Look first at the surface the binder has to cover. It is a mixed patch of strand, loop and a little helix: one part is greasy and rich in proline, another offers exposed backbone, and a few acidic side chains sit among them. The target is AaxB, a bacterial pyruvoyl-dependent arginine decarboxylase, and the binder is a small helical protein of 92 residues. Everything that follows, structures and outcomes alike, is computed: a model scores how well it expects each interface to hold, and nobody has measured any of it.

Target sequence: MVIKTPTRFFLASGSAEGFSLLNAFDGALLASGVGDTNLVKMSSILPPGCKEIVAPPVPMPQGALVPVAYASLWSDVSGEVLSAAVAIGIPKDENRAGLIMEYAARTEEGIVVGQVKKMVEKGMEIRNRAIKEILSISTSHKVGTIGAVFAGVVLWE

Starting binder sequence: MSFEDHLEELADRYGGPNLFSEEAQRAFLRDVDAELARRGFTEERRAAAVEALDQLFDYSDAQAAQEGGWTARIRAQFVKRADRALERIKSR

In the starting binder, helices 3 and 4 do the work. On helix 3, Tyr59 lies against the target's Ala55, Pro56, Val58 and Pro59, and Ala62 also meets Pro59. On helix 4, Gln77, Lys80, Arg81, Arg84 and Arg88 reach the target's strands, its short helix and its acidic residues.

Take binder Lys80, on helix 4, which hydrogen-bonds to the backbone of target Ser13. If Lys80 to Asn were made, would you call the result a stronger or weaker binder? Weaker, the model predicts, so Lys80 stays. No settled placement emerges for Asn80. Asn is shorter and uncharged, which probably makes Ser13 harder to hold.

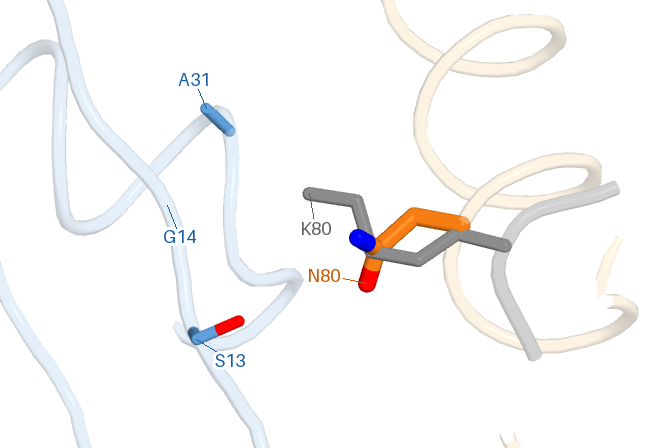
Lys80 to Asn near target residues Ser13, Gly14 and Ala31, with the old side chain gray, the new one orange and the target blue. These views use one predicted model apiece and draw its polar contacts as dashes; the text follows the consensus of the predictions, so the two can differ.

Now four replacements on helix 4 at once: Gln77 to Asn, Lys80 to Asn, Arg81 to Phe and Arg88 to Lys. Gln77 hydrogen-bonds to the backbone of Leu30 and Ala31 and touches Gly33; Arg81 lies on Phe10 and bonds to the backbone of Ser32; Arg88 pairs with Glu52 and Glu133 and touches Leu135. True or false: compared with the parent sequence, this set changes binding very little? False; predicted binding deteriorates, and the parent sequence is kept. None of the four new side chains finds a reliable position. Lys80 to Asn is unfavorable alone, but the other three can't be judged separately.

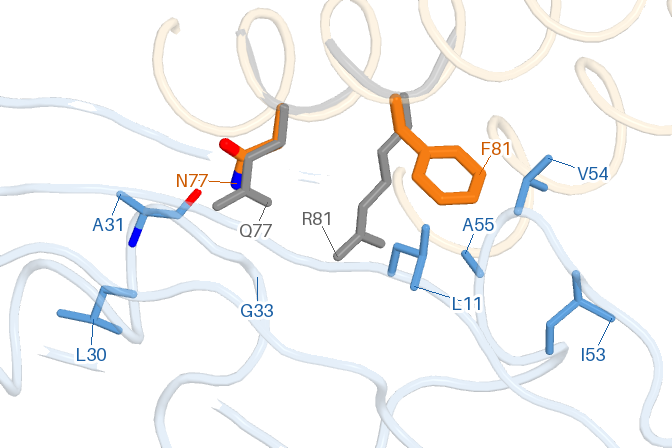
Arg81 to Phe and Gln77 to Asn, laid onto the earlier design's pose, near target residues Leu30, Ala31, Gly33 and Ala55.

Next, Phe3 to Thr on helix 1, where Phe3 has no steady contact with the target, together with Gln77 to Val, which gives up a side chain that bonds to the backbone of Leu30 and Ala31. Quick question: does this pair make the binder hold the target better? Yes, predicted binding goes up, and both replacements enter the parent sequence. Val77 still rests on Gly33, and Lys80 gains a hydrogen bond to the backbone of Ala31. Perhaps a compact, nonpolar residue suits this spot, though the pair was never split.

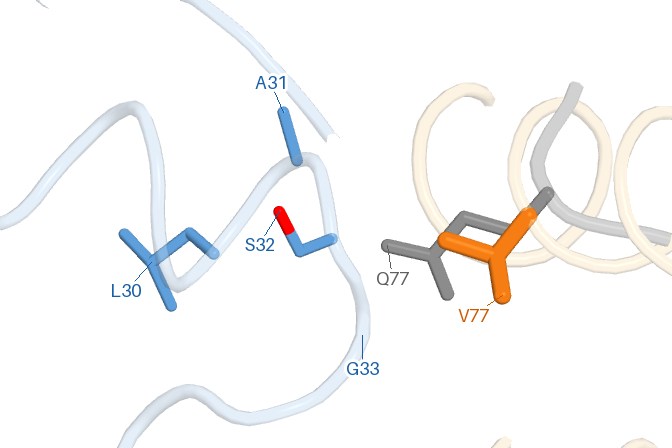
Gln77 to Val beside target residues Leu30, Ala31, Ser32 and Gly33.

Consider a candidate with Ala52 to Met, Arg73 to Phe, Arg84 to Tyr and Ala85 to Arg. Ala52 and Ala85 only graze Val54, Arg73 lies on Leu30, and Arg84 touches Leu11, pairs with Glu52 and bonds to the backbone of Ser136. Could you kindly advise me whether this set weakens or strengthens the grip on the target? It weakens it, by a wide margin in the prediction, and the parent sequence stands. The model can't place any of the four with confidence. Larger side chains at 52 and 85 may crowd Val54, but no single replacement can be blamed.

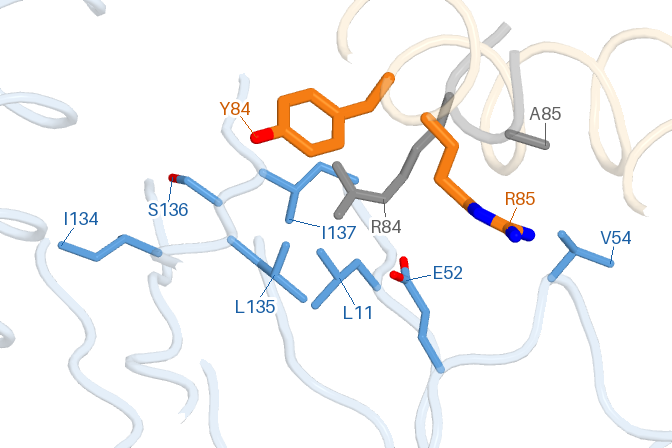
Arg84 to Tyr and Ala85 to Arg, laid onto the earlier design's pose, near target residues Leu11, Glu52, Val54 and Ser136.

Stay on helix 4 for Arg81 to Tyr with Ala85 to Glu. Arg81 covers Phe10 and bonds to the backbone of Ser32; Ala85 lightly brushes Val54. True or false: this pair would boost the binder's affinity for the target? False; predicted affinity falls steeply, and neither replacement is kept. Both new side chains lack a dependable pose. A charged Glu is a poor match for nonpolar Val54, which may contribute, but the pair leaves the shares unknown.

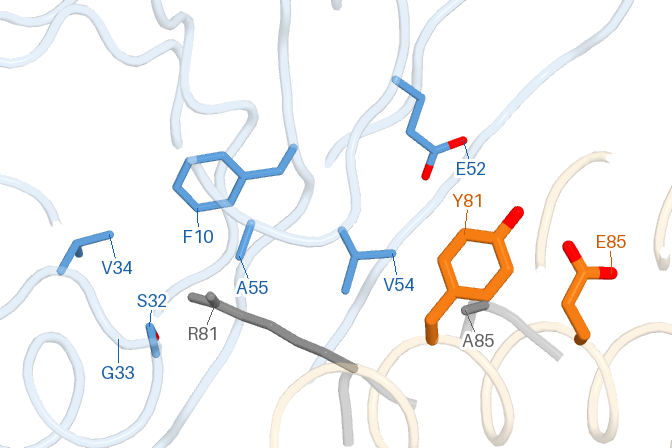
Arg81 to Tyr and Ala85 to Glu near target residues Phe10, Ser32, Glu52, Val54 and Ala55.

Move away from the interface, to Glu22 on helix 2, which has no steady contact with the target. Had Glu22 to Pro been chosen, would the binder have held on more firmly? No, about as firmly as before, by prediction, and the parent sequence is unchanged. Pro22 doesn't meet the target either, which fits the flat result.

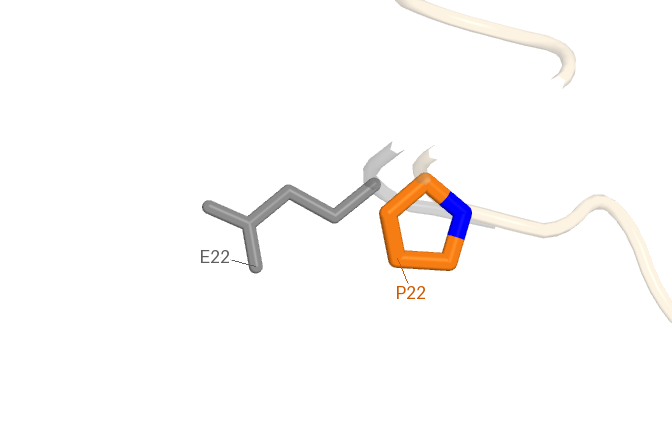
Glu22 to Pro, with no target residue close enough to be drawn.

Here is another group of four: Gln63 to Val, Ala65 to Arg, Arg81 to Trp and Arg84 to Tyr. Gln63 sits on Pro59 and Ala65 has no steady contact; Arg81 covers Phe10 and bonds to the backbone of Ser32; Arg84 touches Leu11, pairs with Glu52 and reaches the backbone of Ser136. Is the result a stronger or weaker binder? Stronger, the model expects, and all four are carried forward. Val63 keeps Pro59. Trp81 keeps its old contacts and adds Gly33, Ala55 and Pro56. Tyr84 touches Leu11 and Ile137 and hydrogen-bonds to Glu52, while Lys80 loses its hydrogen bonds to Ser13 and Ala31. The broad aromatic surface of Trp81 likely helps, but the credit belongs to the group.

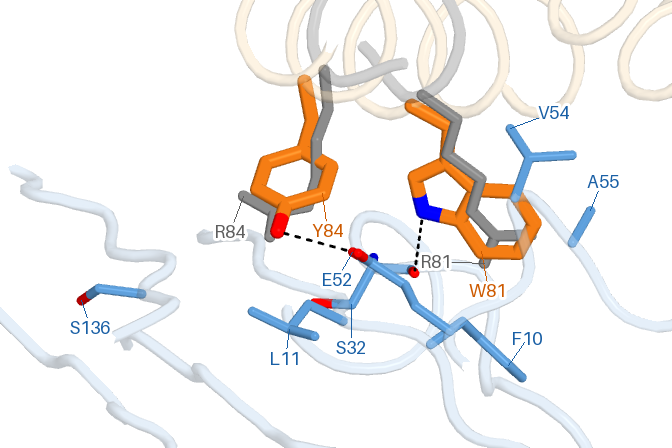
Arg81 to Trp and Arg84 to Tyr near target residues Phe10, Leu11, Ser32, Glu52 and Ala55.

Return to Tyr59 on helix 3, lying against Ala55, Pro56, Val58 and Pro59. True or false: compared with the parent sequence, Tyr59 to Glu changes binding very little? False; predicted binding deteriorates badly, and Tyr59 remains. Glu59 has no trustworthy placement. The likely reason is plain: a negative charge gains little from a nonpolar, proline-rich surface.

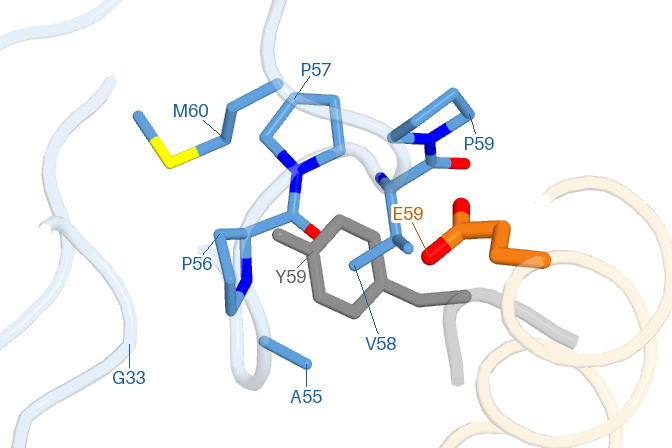
Tyr59 to Glu near target residues Ala55, Pro56, Val58 and Pro59.

What if the replacement there is nonpolar? Tyr59 still faces the same four residues. Quick question: does Tyr59 to Ile make the binder hold the target better? No, it is predicted to bind worse, so Tyr59 stays again. Ile59 keeps Val58 and Pro59 but loses Ala55 and Pro56. Elsewhere, Val77 gains Ala31 and Trp81 gains a hydrogen bond to the backbone of Leu11. Ile is smaller than Tyr and has no ring, so it probably covers too little of the patch.

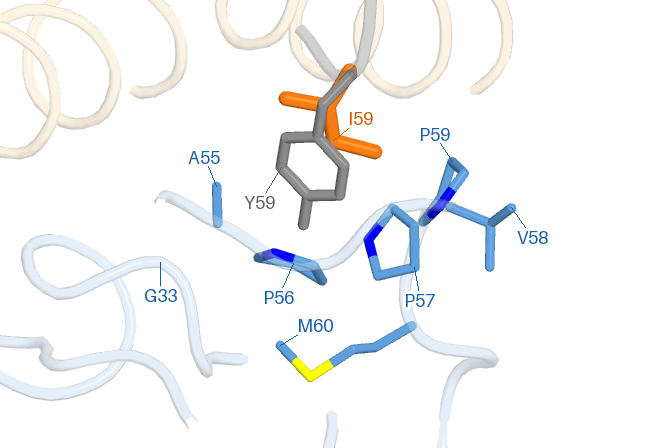
Tyr59 to Ile near target residues Ala55, Pro56, Val58 and Pro59.

Now position 77, where Val77 rests on Gly33. Would you kindly say whether Val77 to Phe weakens or strengthens the grip on the target? It weakens it, and the predicted loss is large; Val77 is retained. Phe77 can't be placed reliably. Phe is much bulkier than Val, so a lack of room near Gly33 is a reasonable guess.

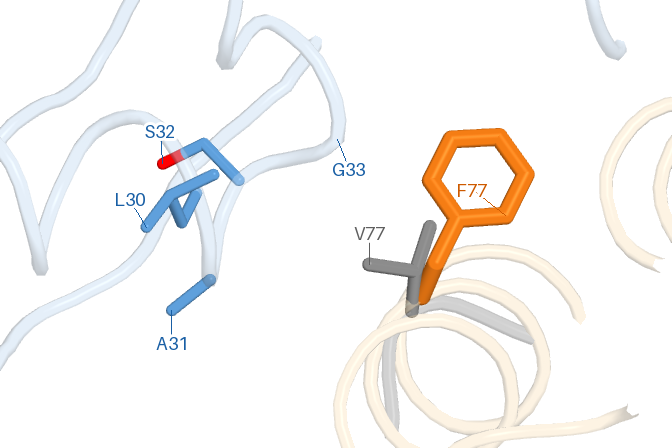
Val77 to Phe, laid onto the earlier design's pose, beside target residues Leu30, Ala31, Ser32 and Gly33.

Val63, also on helix 3, sits on Pro59. True or false: putting Gln back, Val63 to Gln, would boost affinity for the target? False; predicted affinity drops sharply, and Val63 stays. Gln63 still touches Pro59, though Tyr59 loses Ala55. Glu67 also moves out of its close approach to Asp36, a like charge, which should hardly hurt. A polar side chain may suit Pro59 less well than Val, but the contacts don't account for so large a drop.

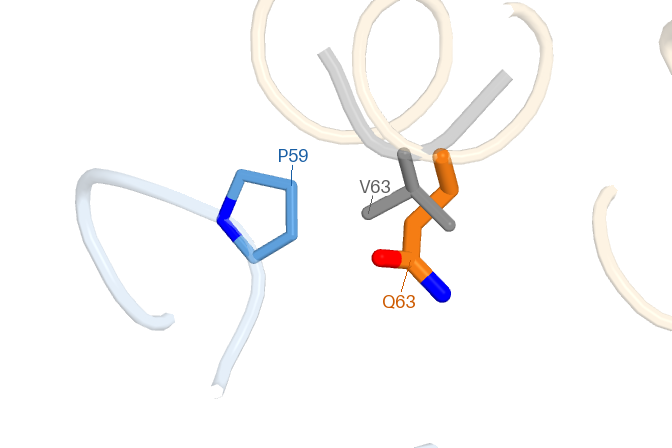
Val63 to Gln beside target residue Pro59.

One turn of thought further along the same helix, Ala62 also touches Pro59. Had Ala62 to Ile been chosen, would the binder have held on more firmly? No, less firmly, according to the prediction, and Ala62 is kept. Ile62 still meets Pro59, Trp81 gains a hydrogen bond to the backbone of Leu11, and Ala85 gains Val54. Against that, Tyr59 loses Ala55 and Gln66 loses Pro59, while Glu67 moves away from Asp36. The extra bulk of Ile may be displacing these neighbors.

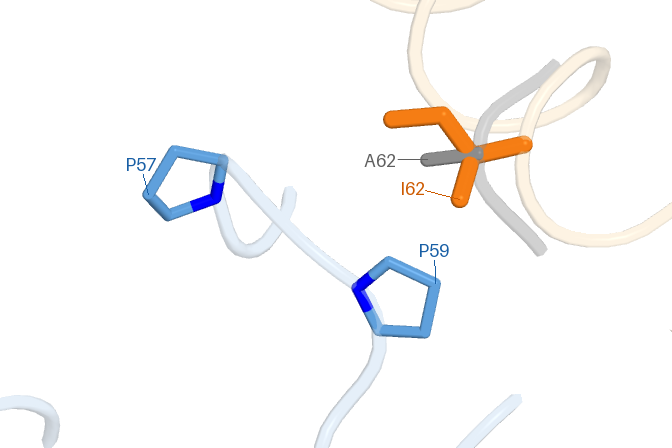
Ala62 to Ile near target residues Pro57 and Pro59.

Back to Lys80, which now only skims Ser13, Gly14, Ala31 and Thr139. If Lys80 to Arg were made, would the binder be stronger or weaker? Stronger, by prediction, and Arg80 joins the parent sequence. Arg80 hydrogen-bonds to both the backbone and the side chain of Ser13, and Glu67 is no longer close to Asp36. Arg keeps the positive charge and has more hydrogen-bonding groups than Lys, which probably helps.

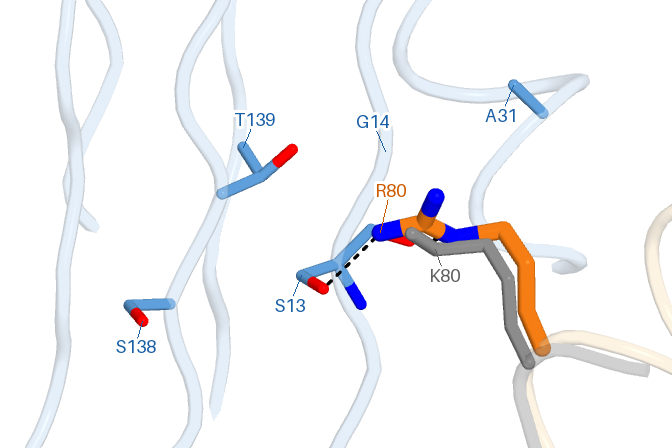
Lys80 to Arg near target residues Ser13, Gly14, Ala31 and Thr139.

Ala52, on helix 3, barely reaches Val54. True or false: Ala52 to Tyr changes binding to the target very little? False; predicted binding deteriorates greatly, so Ala52 stays. Tyr52 does lie against Val54, Trp81 gains the backbone of Leu11, and Tyr84 gains contact with Glu52. But Trp81 loses its hydrogen bond to Ser32 and its contact with Gly33. The large ring may be pushing the helices out of a good arrangement.

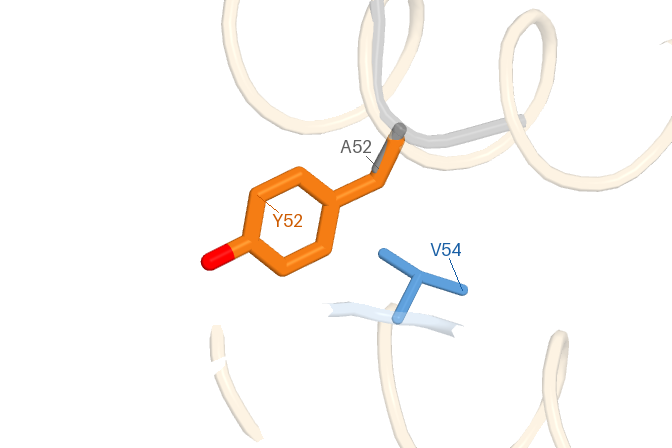
Ala52 to Tyr beside target residue Val54.

Arg73, at the start of the helix 4 contacts, lies on Leu30. Quick question: does Arg73 to Tyr make the binder hold the target better? No, it is predicted to bind far worse, and Arg73 remains. Tyr73 has no firm position in the model. Its loss of Arg's positive charge is certain, but the contacts don't show why that should cost so much.

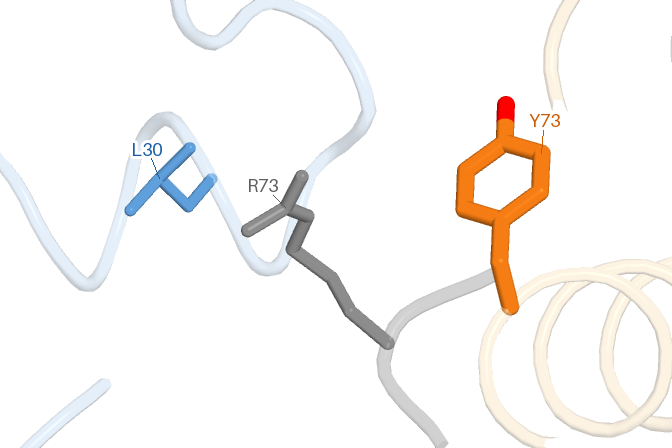
Arg73 to Tyr, laid onto the earlier design's pose, beside target residue Leu30.

Finally, His6 on helix 1 has no steady contact with the target. Does His6 to Phe weaken or strengthen the grip? It strengthens it, the model predicts, and Phe6 is carried forward. Phe6 doesn't touch the target either; the one recorded gain is Arg80 resting on Ser13. Any benefit is therefore indirect, and the contacts don't explain it.

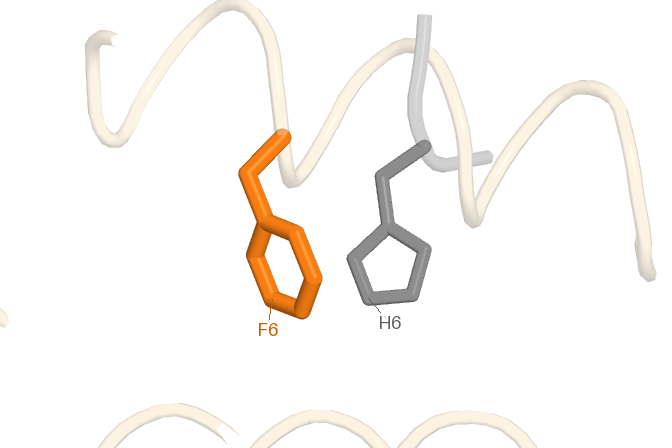
His6 to Phe, with the old binder laid onto the new pose and no target residue close enough to be drawn.

That last candidate is the overall best, predicted to bind far better than the starting binder. Whether it binds in reality is unknown.

Final binder sequence: MSTEDFLEELADRYGGPNLFSEEAQRAFLRDVDAELARRGFTEERRAAAVEALDQLFDYSDAVARQEGGWTARIRAVFVRWADYALERIKSR

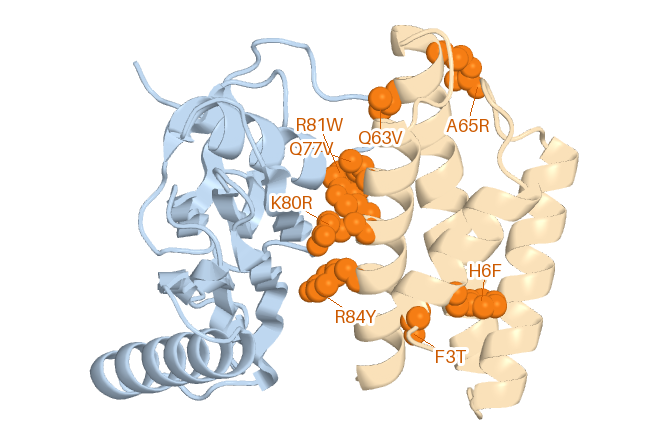
The whole final complex, with the target pale blue, the binder pale orange and the side chains that differ from the start shown as orange spheres.

So what does this target want? On helix 3, the predictions favor a large aromatic at 59 to cover Ala55, Pro56, Val58 and Pro59; charge there fares very badly, and a smaller nonpolar residue falls short. Beside it, small Ala62 and nonpolar Val63 suit Pro59. Ala52 is best left small near Val54: Tyr is costly alone, and Met appears only in a losing group.

On helix 4, position 77 favors compact Val over bulky Phe, while the gain over Gln comes from a pair. Position 80 wants a long, positive side chain for Ser13, with Arg preferred to Lys and Asn disfavored. Keep Arg73 over Leu30, since Tyr loses heavily. Trp81 and Tyr84 succeed together with other changes, yet Phe or Tyr at 81, and Tyr at 84, also appear in losing groups, so those lessons depend on context. Arg88 pairs with Glu52 and Glu133 and is sensible to keep, though Lys was never tried there alone. Near Val54, leave Ala85 small, with the same caution. And remember Phe6: a residue far from the target can still shift the prediction, for reasons the contacts may not reveal.